# Stepwise changes to a nanobody against a nucleotidyltransferase

The target is a nucleotidyltransferase from Cytophagales.

Target sequence: MVQNKQEVFQLIQNHQPAIKQLGAERIGLFGSFVREEQKDGSDVDLVVEFTEGKKTYRNFMNLADYLEALLNRKVELVTWESLASFVKRNVQEEIEYVTFID

Starting nanobody, numbered sequentially along its chain: QLQLVESGGGLVQAGGSLRLSCTASGRIFAAGWFRQGPGKEREFVALILRAAGSAYYADSVKGRFTISRDNAKNTLYLQMNSLKSEDTAVYYCAAQRDNGFEDEGDEYWGKGTRVTVSS

Modelled complex:
């Protein structure tokens, strides 16, 4: 079970081949974990940006399931296009992306 | 279709407190408060994500206002303390339905509740 922002970033970065294979181009962290205000009951809030042509419901569901198993926490996975404008603006102000390495 | 009804506005002296409520007709992913003062554009006040999520505040209200929600009642609250004359505005509730994948969900807005802070 991830305890903080660093563990979230480390696990996602270390498993990037599987995450990319599920269609993700970038994963961003927001919410309590990115602000280091997380508690034992906190969800991990993530934005996924899909590679062109890879945004499908199947990839989205499989990625969410994969990330929950990987992080051992409930994951709130969203896309930018699913967010209302007033939510998106606030998420954009704090989001931190995982660095993927080739 | 989501309906939002605000309540709790009124007249209060500077330094006082008010609590605003907003009841939603269904489940929401995110909800917040905006306000529009006389002759000004509508501005962000506070936002709260799902019950386990984080809250966000405009700098002008941080430390004085607290946003919360009661998911069992589909109700959003704004506790406003240490009120100032510049807090005078119509306060609007806004919400987004629970939708993490589909195209952008519609924003829903209440009709507003007036808060007047007198010196």
């Amino acid at each position: 079970m991830v305890q903080n922002k660093q563990e979230v970033f480390q696990l996602i970065q270390n498993h990037q081949p599987a995450i990319k294979q599920l269609g993700a181009e970038r994963i961003g962290l927001f919410g309590s974990f990115v602000r280091e205000e997380q508690k034992d009951g906190s969800d991990v809030d993530l934005v996924v940006e899909f590679t062109e042509g890879k945004k499908t419901y199947r990839n989205f569901m499989n990625l969410a399931d994969y990330l929950e198993a990987l992080l051992n926490r409930k994951v709130e996975l969203v896309t930018w296009e699913s967010l209302a404008s007033f939510v998106k603006r606030n998420v954009q102000e704090e989001i931190e992306y995982v660095t993927f390495i080739d | 279709q989501l309906q939002l009804v605000e309540s709790g506005g009124g007249l209060v002296q500077a330094g006082g407190s008010l609590r605003l409520s907003c009841t939603a007709s269904g489940r929401i992913f995110a909800a917040g408060w905006f306000r529009q003062g006389p002759g000004k554009e509508r501005e962000f006040v506070a936002l709260i994500l799902r019950a386990a999520g984080s809250a966000y505040y405009a700098d002008s209200v941080k430390g004085r206002f607290t946003i919360s929600r009661d998911n069992a009642k589909n109700t959003l609250y704004l506790q406003m303390n240490s009120l100032k004359s510049e807090d005078t505005a119509v306060y609007y509730c806004a919400a987004q339905r629970d939708n993490g994948f589909e195209d952008e969900g519609d924003e829903y807005w209440g009709k507003g509740t007036r808060v007047t802070v007198s010196s």

All structures and binding effects described here are computed, not measured.

## 1. Q96→H + E104→M

With Q96→H + E104→M present, the binder's hold on the target is predicted to loosen. Histidine keeps glutamine's hydrogen bonds to the backbone of target S82 and A84, and methionine adds packing against target L83 and A84. These contacts do not explain the decline. The starting design remains the running best.

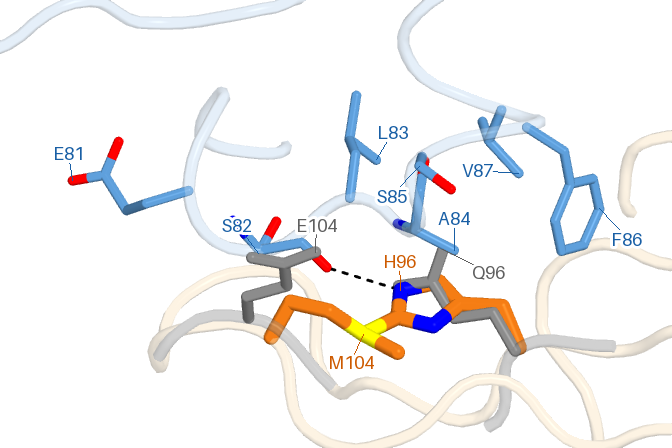
Q96→H + E104→M beside target E81 to V87, with old side chains gray, new ones orange and target residues blue. Throughout, dashed lines are the polar contacts of just the one model drawn; the discussion ignores those that don't recur across predictions.

## 2. Y56→E + F101→L

In the model, Y56→E + F101→L appears to compromise binding. Glutamate gains a salt bridge to target R35, but replaces tyrosine's hydrogen bond to target E94 with a close pair of negative charges. Leucine reaches only target Y57 and F60, whereas phenylalanine also covers K55 and T56. Either change could be responsible.

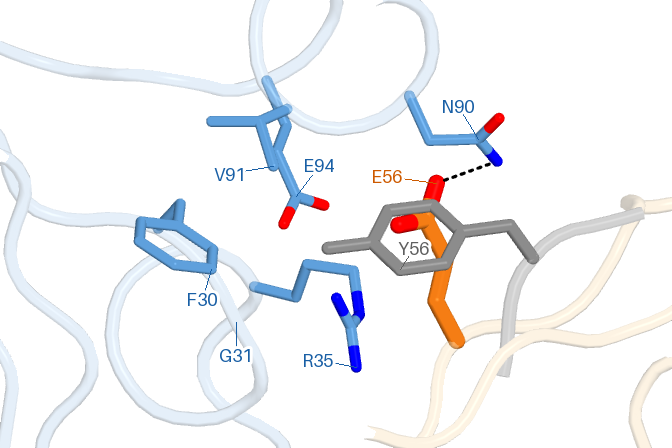
Y56→E near target R35, N90 and E94.

## 3. A95→S + F101→Y

The computed verdict on A95→S + F101→Y is essentially unchanged binding. Binder position 95 only grazes target F86 in either form. Tyrosine preserves phenylalanine's packing and adds a hydrogen bond to the backbone of target Y57, suggesting that either ring suits this site. Neither change is kept.

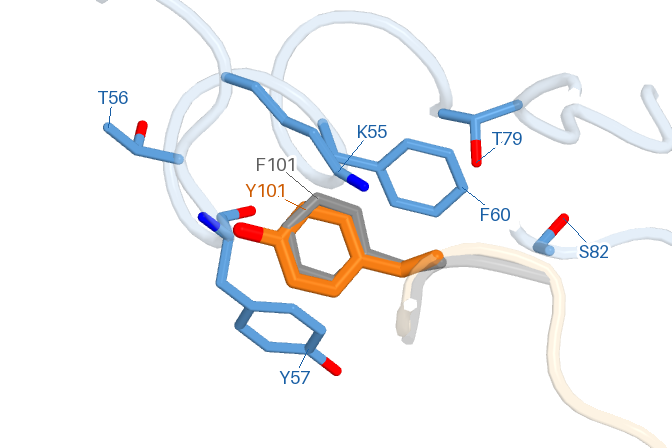
F101→Y near target K55, T56, Y57 and F60.

## 4. F29→W + Y56→E

The F29→W + Y56→E form is predicted to grip about as tightly as the running best, and is not adopted. Tryptophan still lies against target V78 and L83 and now hydrogen-bonds to target E76. Glutamate again faces the like charge of target E94. Either tryptophan offsets that cost, or the loss in variant 2 owes more to F101→L.

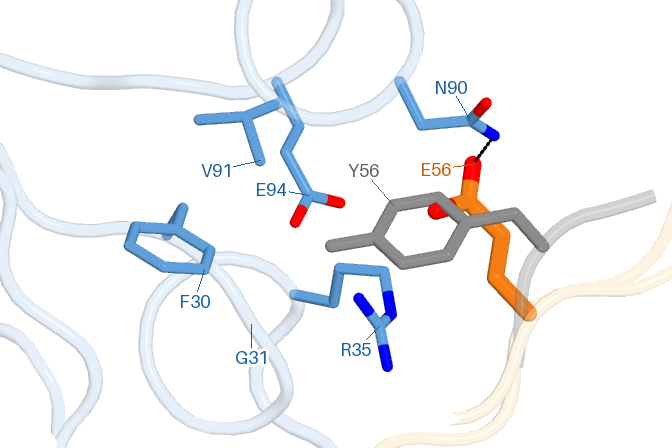
Y56→E with target R35, N90 and E94.

## 5. S54→T + A55→T

Provided S54→T + A55→T is present, the binder's hold is expected to tighten. Position 54 trades contacts with target G31 and S32 for a hydrogen bond to target D45, whose carboxylate suits a hydroxyl donor. Position 55, previously just brushing target R35, now bonds to it through the binder's backbone. Either bond may contribute, and this variant becomes the running best.

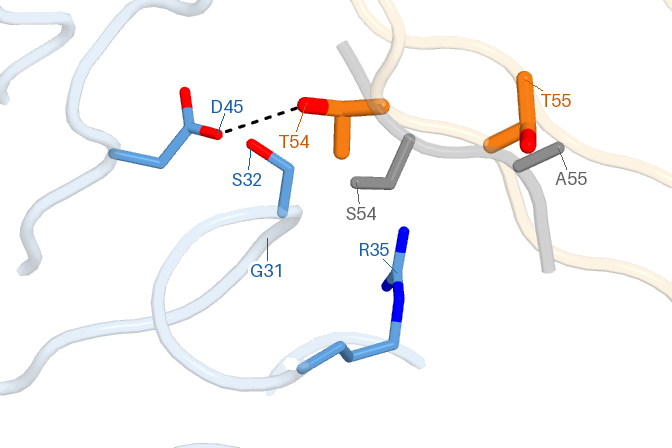
S54→T + A55→T near target G31, S32, R35 and D45.

## 6. A51→K + F101→N

By computation, A51→K + F101→N appears to weaken binding. Lysine gives up alanine's packing against target D43, and asparagine loses the ring's whole patch on target K55, T56, Y57 and F60. Neither finds a lasting partner. A small polar amide is probably a poor substitute beside aromatic residues.

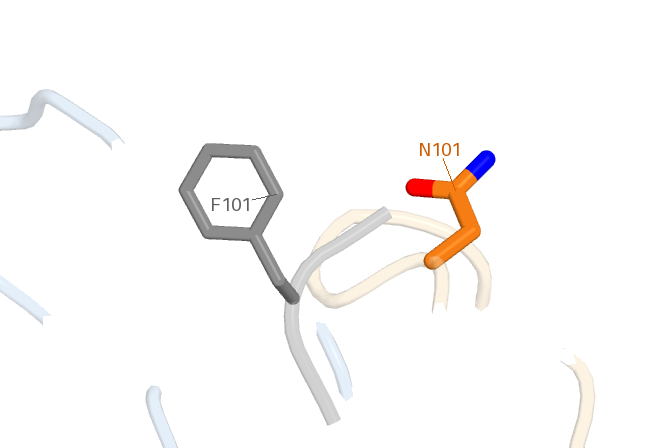
F101→N, with the old binder overlaid on the new pose.

## 7. T55→R + E102→R

The prediction for T55→R + E102→R is reduced binding. Binder R55 keeps the backbone bond to target R35, and position 102 remains at the fringe of the interface. No lost contact explains the result, although the new positive charges near target R35 and K55 may be unfavorable.

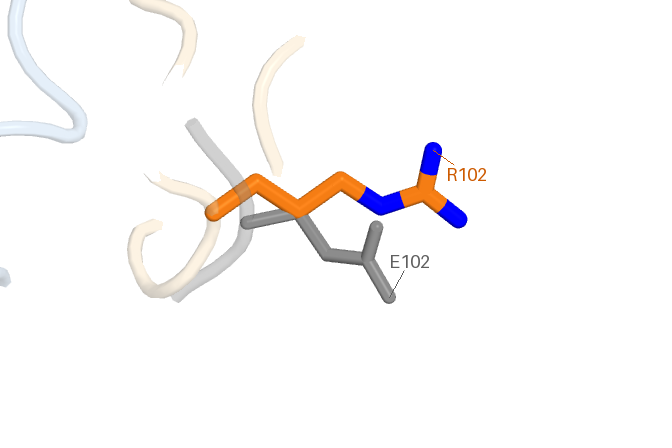
E102→R, with no target residue close enough to draw.

## 8. T55→P + Y56→N

The T55→P + Y56→N form grips far less tightly in the model. Proline retains the backbone bond to target R35, but asparagine rests on that arginine and abandons tyrosine's contacts with target N90 and E94. Binder T54 also loses its bond to target D45. Asparagine's short reach and proline's rigidity are both plausible causes.

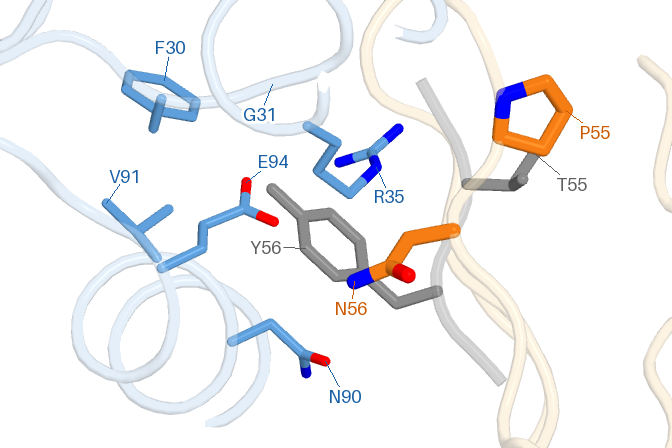
T55→P + Y56→N near target R35, N90 and E94.

## 9. L47→R + Y56→F

With L47→R + Y56→F, the predicted hold loosens greatly. No reliable pose emerges, so only the old contacts offer clues. Arginine puts a charge where leucine meets target F86, V87 and N90, a largely nonpolar patch. Phenylalanine lacks the hydroxyl that bonds to target E94.

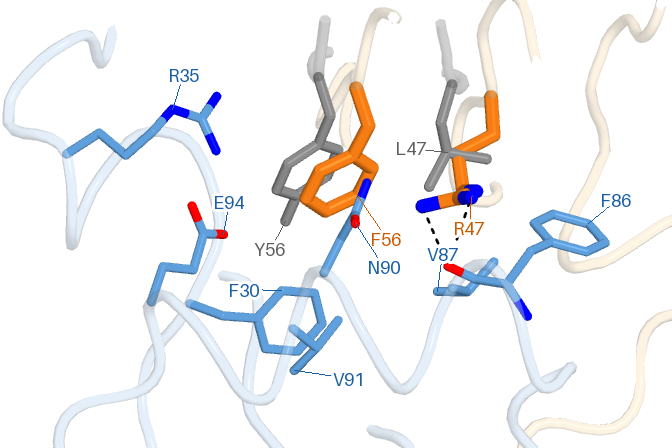
L47→R + Y56→F with target F86, V87, N90 and E94.

## 10. T54→Q + F101→N

As modelled, T54→Q + F101→N appears to compromise binding severely. Glutamine maintains the hydrogen bond to target D45, while asparagine again forfeits the ring's packing. As in variant 6, binder F29 also separates from target V78. The repetition points to F101→N, although that change is never tested alone.

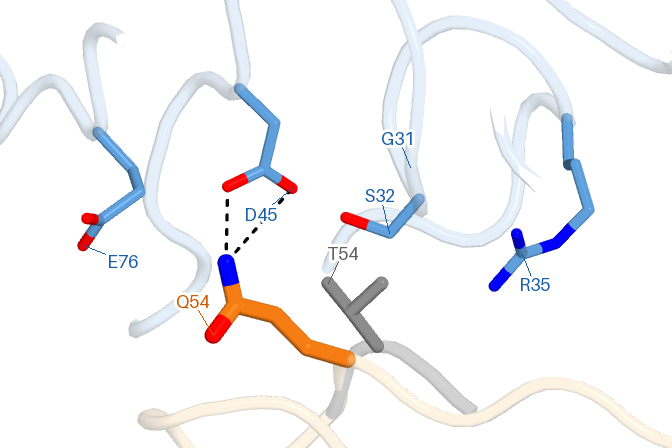
T54→Q near target S32, R35 and D45.

## 11. A52→N + T54→K

The computed verdict on A52→N + T54→K is greatly reduced binding, with a pose too uncertain to interpret. In the running best, A52 skims target G41, S42 and D43, and T54 bonds to target D45. Lysine offers a complementary charge, but the two larger side chains may not fit here.

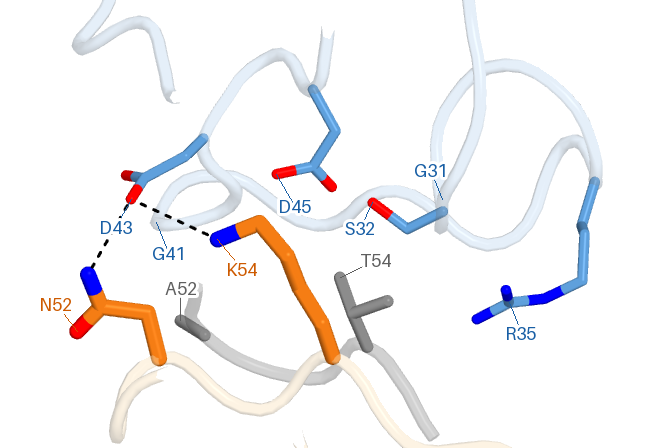
A52→N + T54→K with target G41, D43 and D45.

## 12. A51→R + G100→W

The A51→R + G100→W form is expected to grip about as tightly as the running best, which stays in place. Arginine keeps the packing against target D43 but approaches the like charge of target K74. Tryptophan exchanges glycine's backbone bond to target S82 for contact with target F60. Gains and losses may cancel.

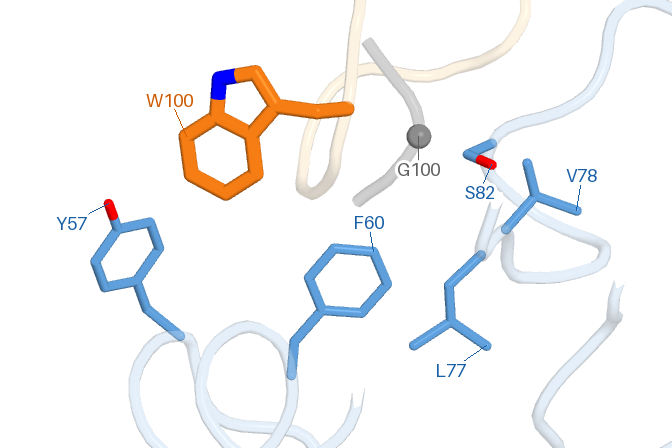
G100→W near target Y57, F60 and S82.

## 13. A52→N + D106→F

Given A52→N + D106→F, the binder's hold is predicted to weaken. Like alanine, asparagine only skims target G41 to D43, and position 106 hardly reaches target A84 before or after. The contacts give no clear cause, though A52→N has now appeared in two poorer variants.

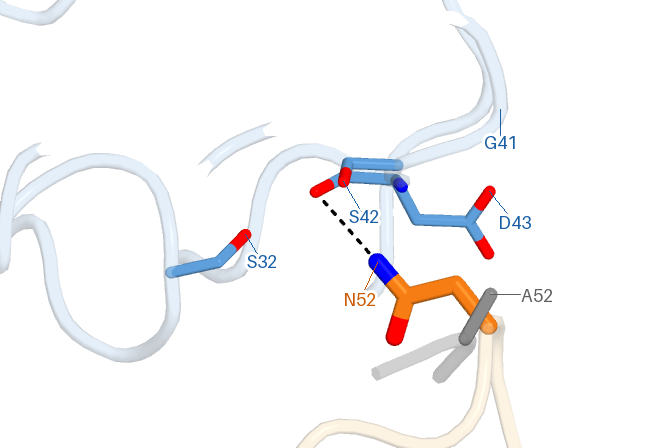
A52→N near target S32, G41, S42 and D43.

## 14. E102→Y + D106→Y

In the calculation, E102→Y + D106→Y appears to boost binding. Where glutamate merely brushes target S82, Y102 settles against target Y57, while Y106 has no stable partner. Binder L49 gains contact with target V87, and binder D103 and G105 engage target S82. Aromatic packing, the removal of negative charges or a shifted loop could each help. Both changes join the running best.

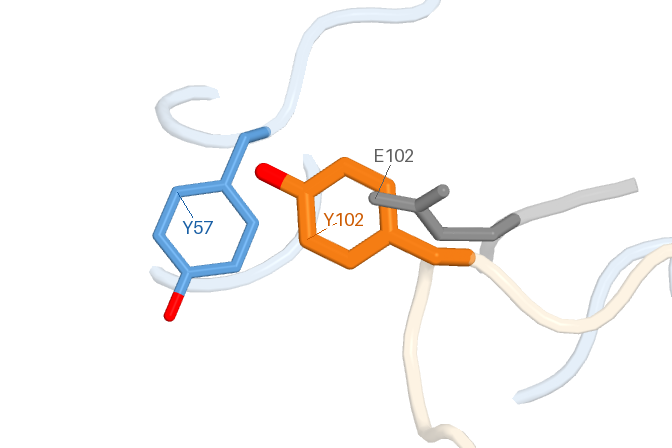
E102→Y beside target Y57.

## 15. R50→K + Y56→F

The prediction for R50→K + Y56→F is much weaker binding. Lysine preserves the salt bridge to target E76. Phenylalanine still lies against target N90 and E94 but cannot hydrogen-bond to the latter, and the contacts just gained by binder L49, D103 and G105 disappear. Together with variant 9, this suggests that the tyrosine hydroxyl matters, though R50→K may share the cost.

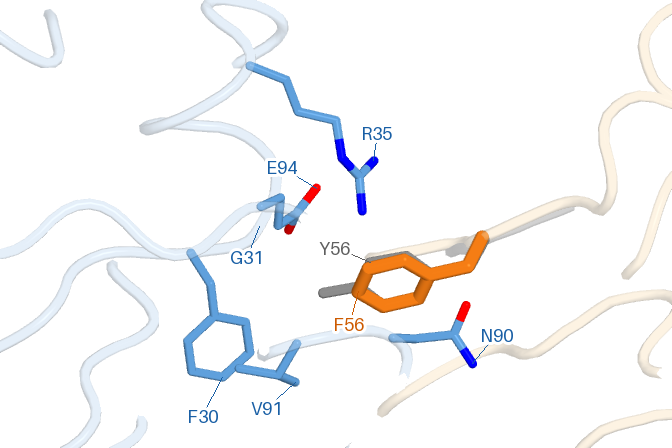
Y56→F near target R35, N90 and E94.

## 16. A51→I + Y102→N

The A51→I + Y102→N form is modelled to grip far less tightly. Isoleucine keeps alanine's contact with target D43 but not E76, and asparagine loses the packing against target Y57. The recent gains at binder L49, D103 and G105 vanish again. Bulk at position 51 is unlikely to be the whole explanation, since variant 12 tolerates arginine there.

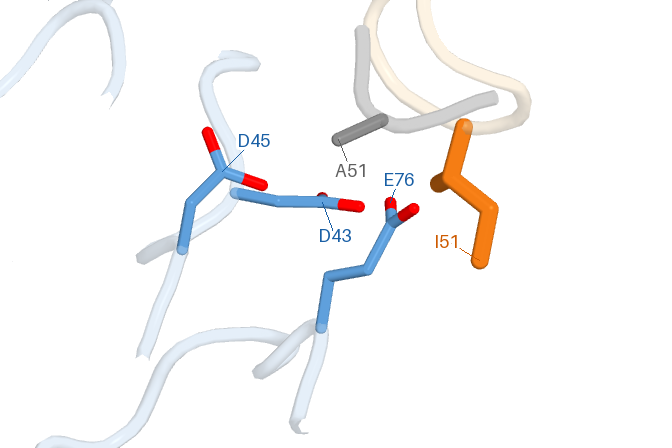
A51→I near target D43, D45 and E76.

## 17. A51→S + G100→T

With A51→S + G100→T in place, the predicted hold tightens. Serine retains alanine's packing and adds a hydrogen bond to target D45. Glycine has no steady contact in the running best, whereas threonine rests against target V78, bonds to the backbone of target L77, and uses its own backbone to bond to target T79 and S82. These additions apparently outweigh losses that include the contact of binder Y102 with target Y57. Both changes are kept.

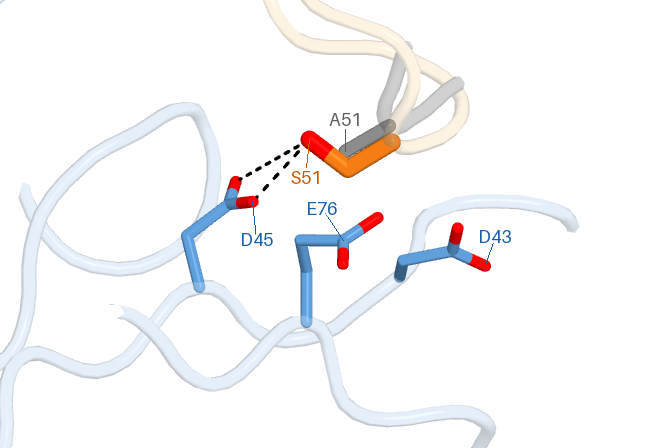
A51→S near target D43, D45 and E76.

## What this target wants from a binder

Variant 17 is the overall best and is predicted to bind far better than the start. It carries A51→S + S54→T + A55→T + G100→T + E102→Y + D106→Y.

Final sequence: QLQLVESGGGLVQAGGSLRLSCTASGRIFAAGWFRQGPGKEREFVALILRSAGTTYYADSVKGRFTISRDNAKNTLYLQMNSLKSEDTAVYYCAAQRDNTFYDEGYEYWGKGTRVTVSS

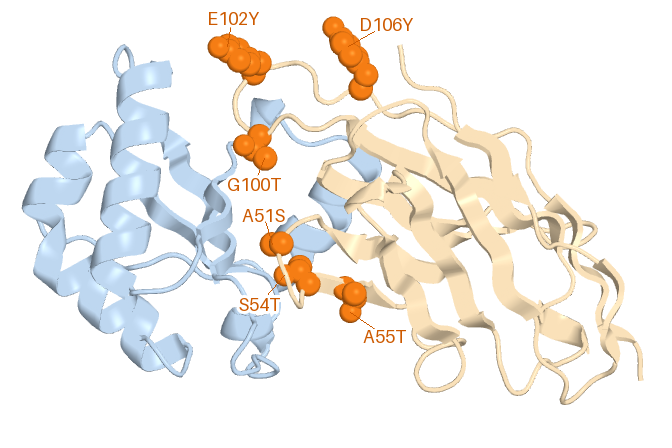
The final complex, with the target pale blue, the binder pale orange and side chains that differ from the start as orange spheres.

Because changes come in pairs, single-position preferences are inferences. The predictions favor small hydroxyl side chains at binder positions 51 and 54, facing target D45, and threonine at 100, along target L77 to T79. They favor tyrosine at 56, bonded to target E94, and an aromatic ring at 101, against target Y57 and F60. Tyrosines at 102 and 106 help as a pair, although neither keeps a firm final contact.

Around these, the modelled interface relies on nonpolar binder residues: F29 on target V78, F34 and L47 on target F86, and L49 on target F30. Binder R50 supplies a salt bridge to target E76, Q96 bonds to the backbone of target S82 and A84, and the backbone of T55 bonds to target R35.

The predictions discourage removing the ring at binder position 101, placing phenylalanine or asparagine at 56, and introducing arginine at 47, asparagine at 52, long side chains at 54, or proline or arginine at 55.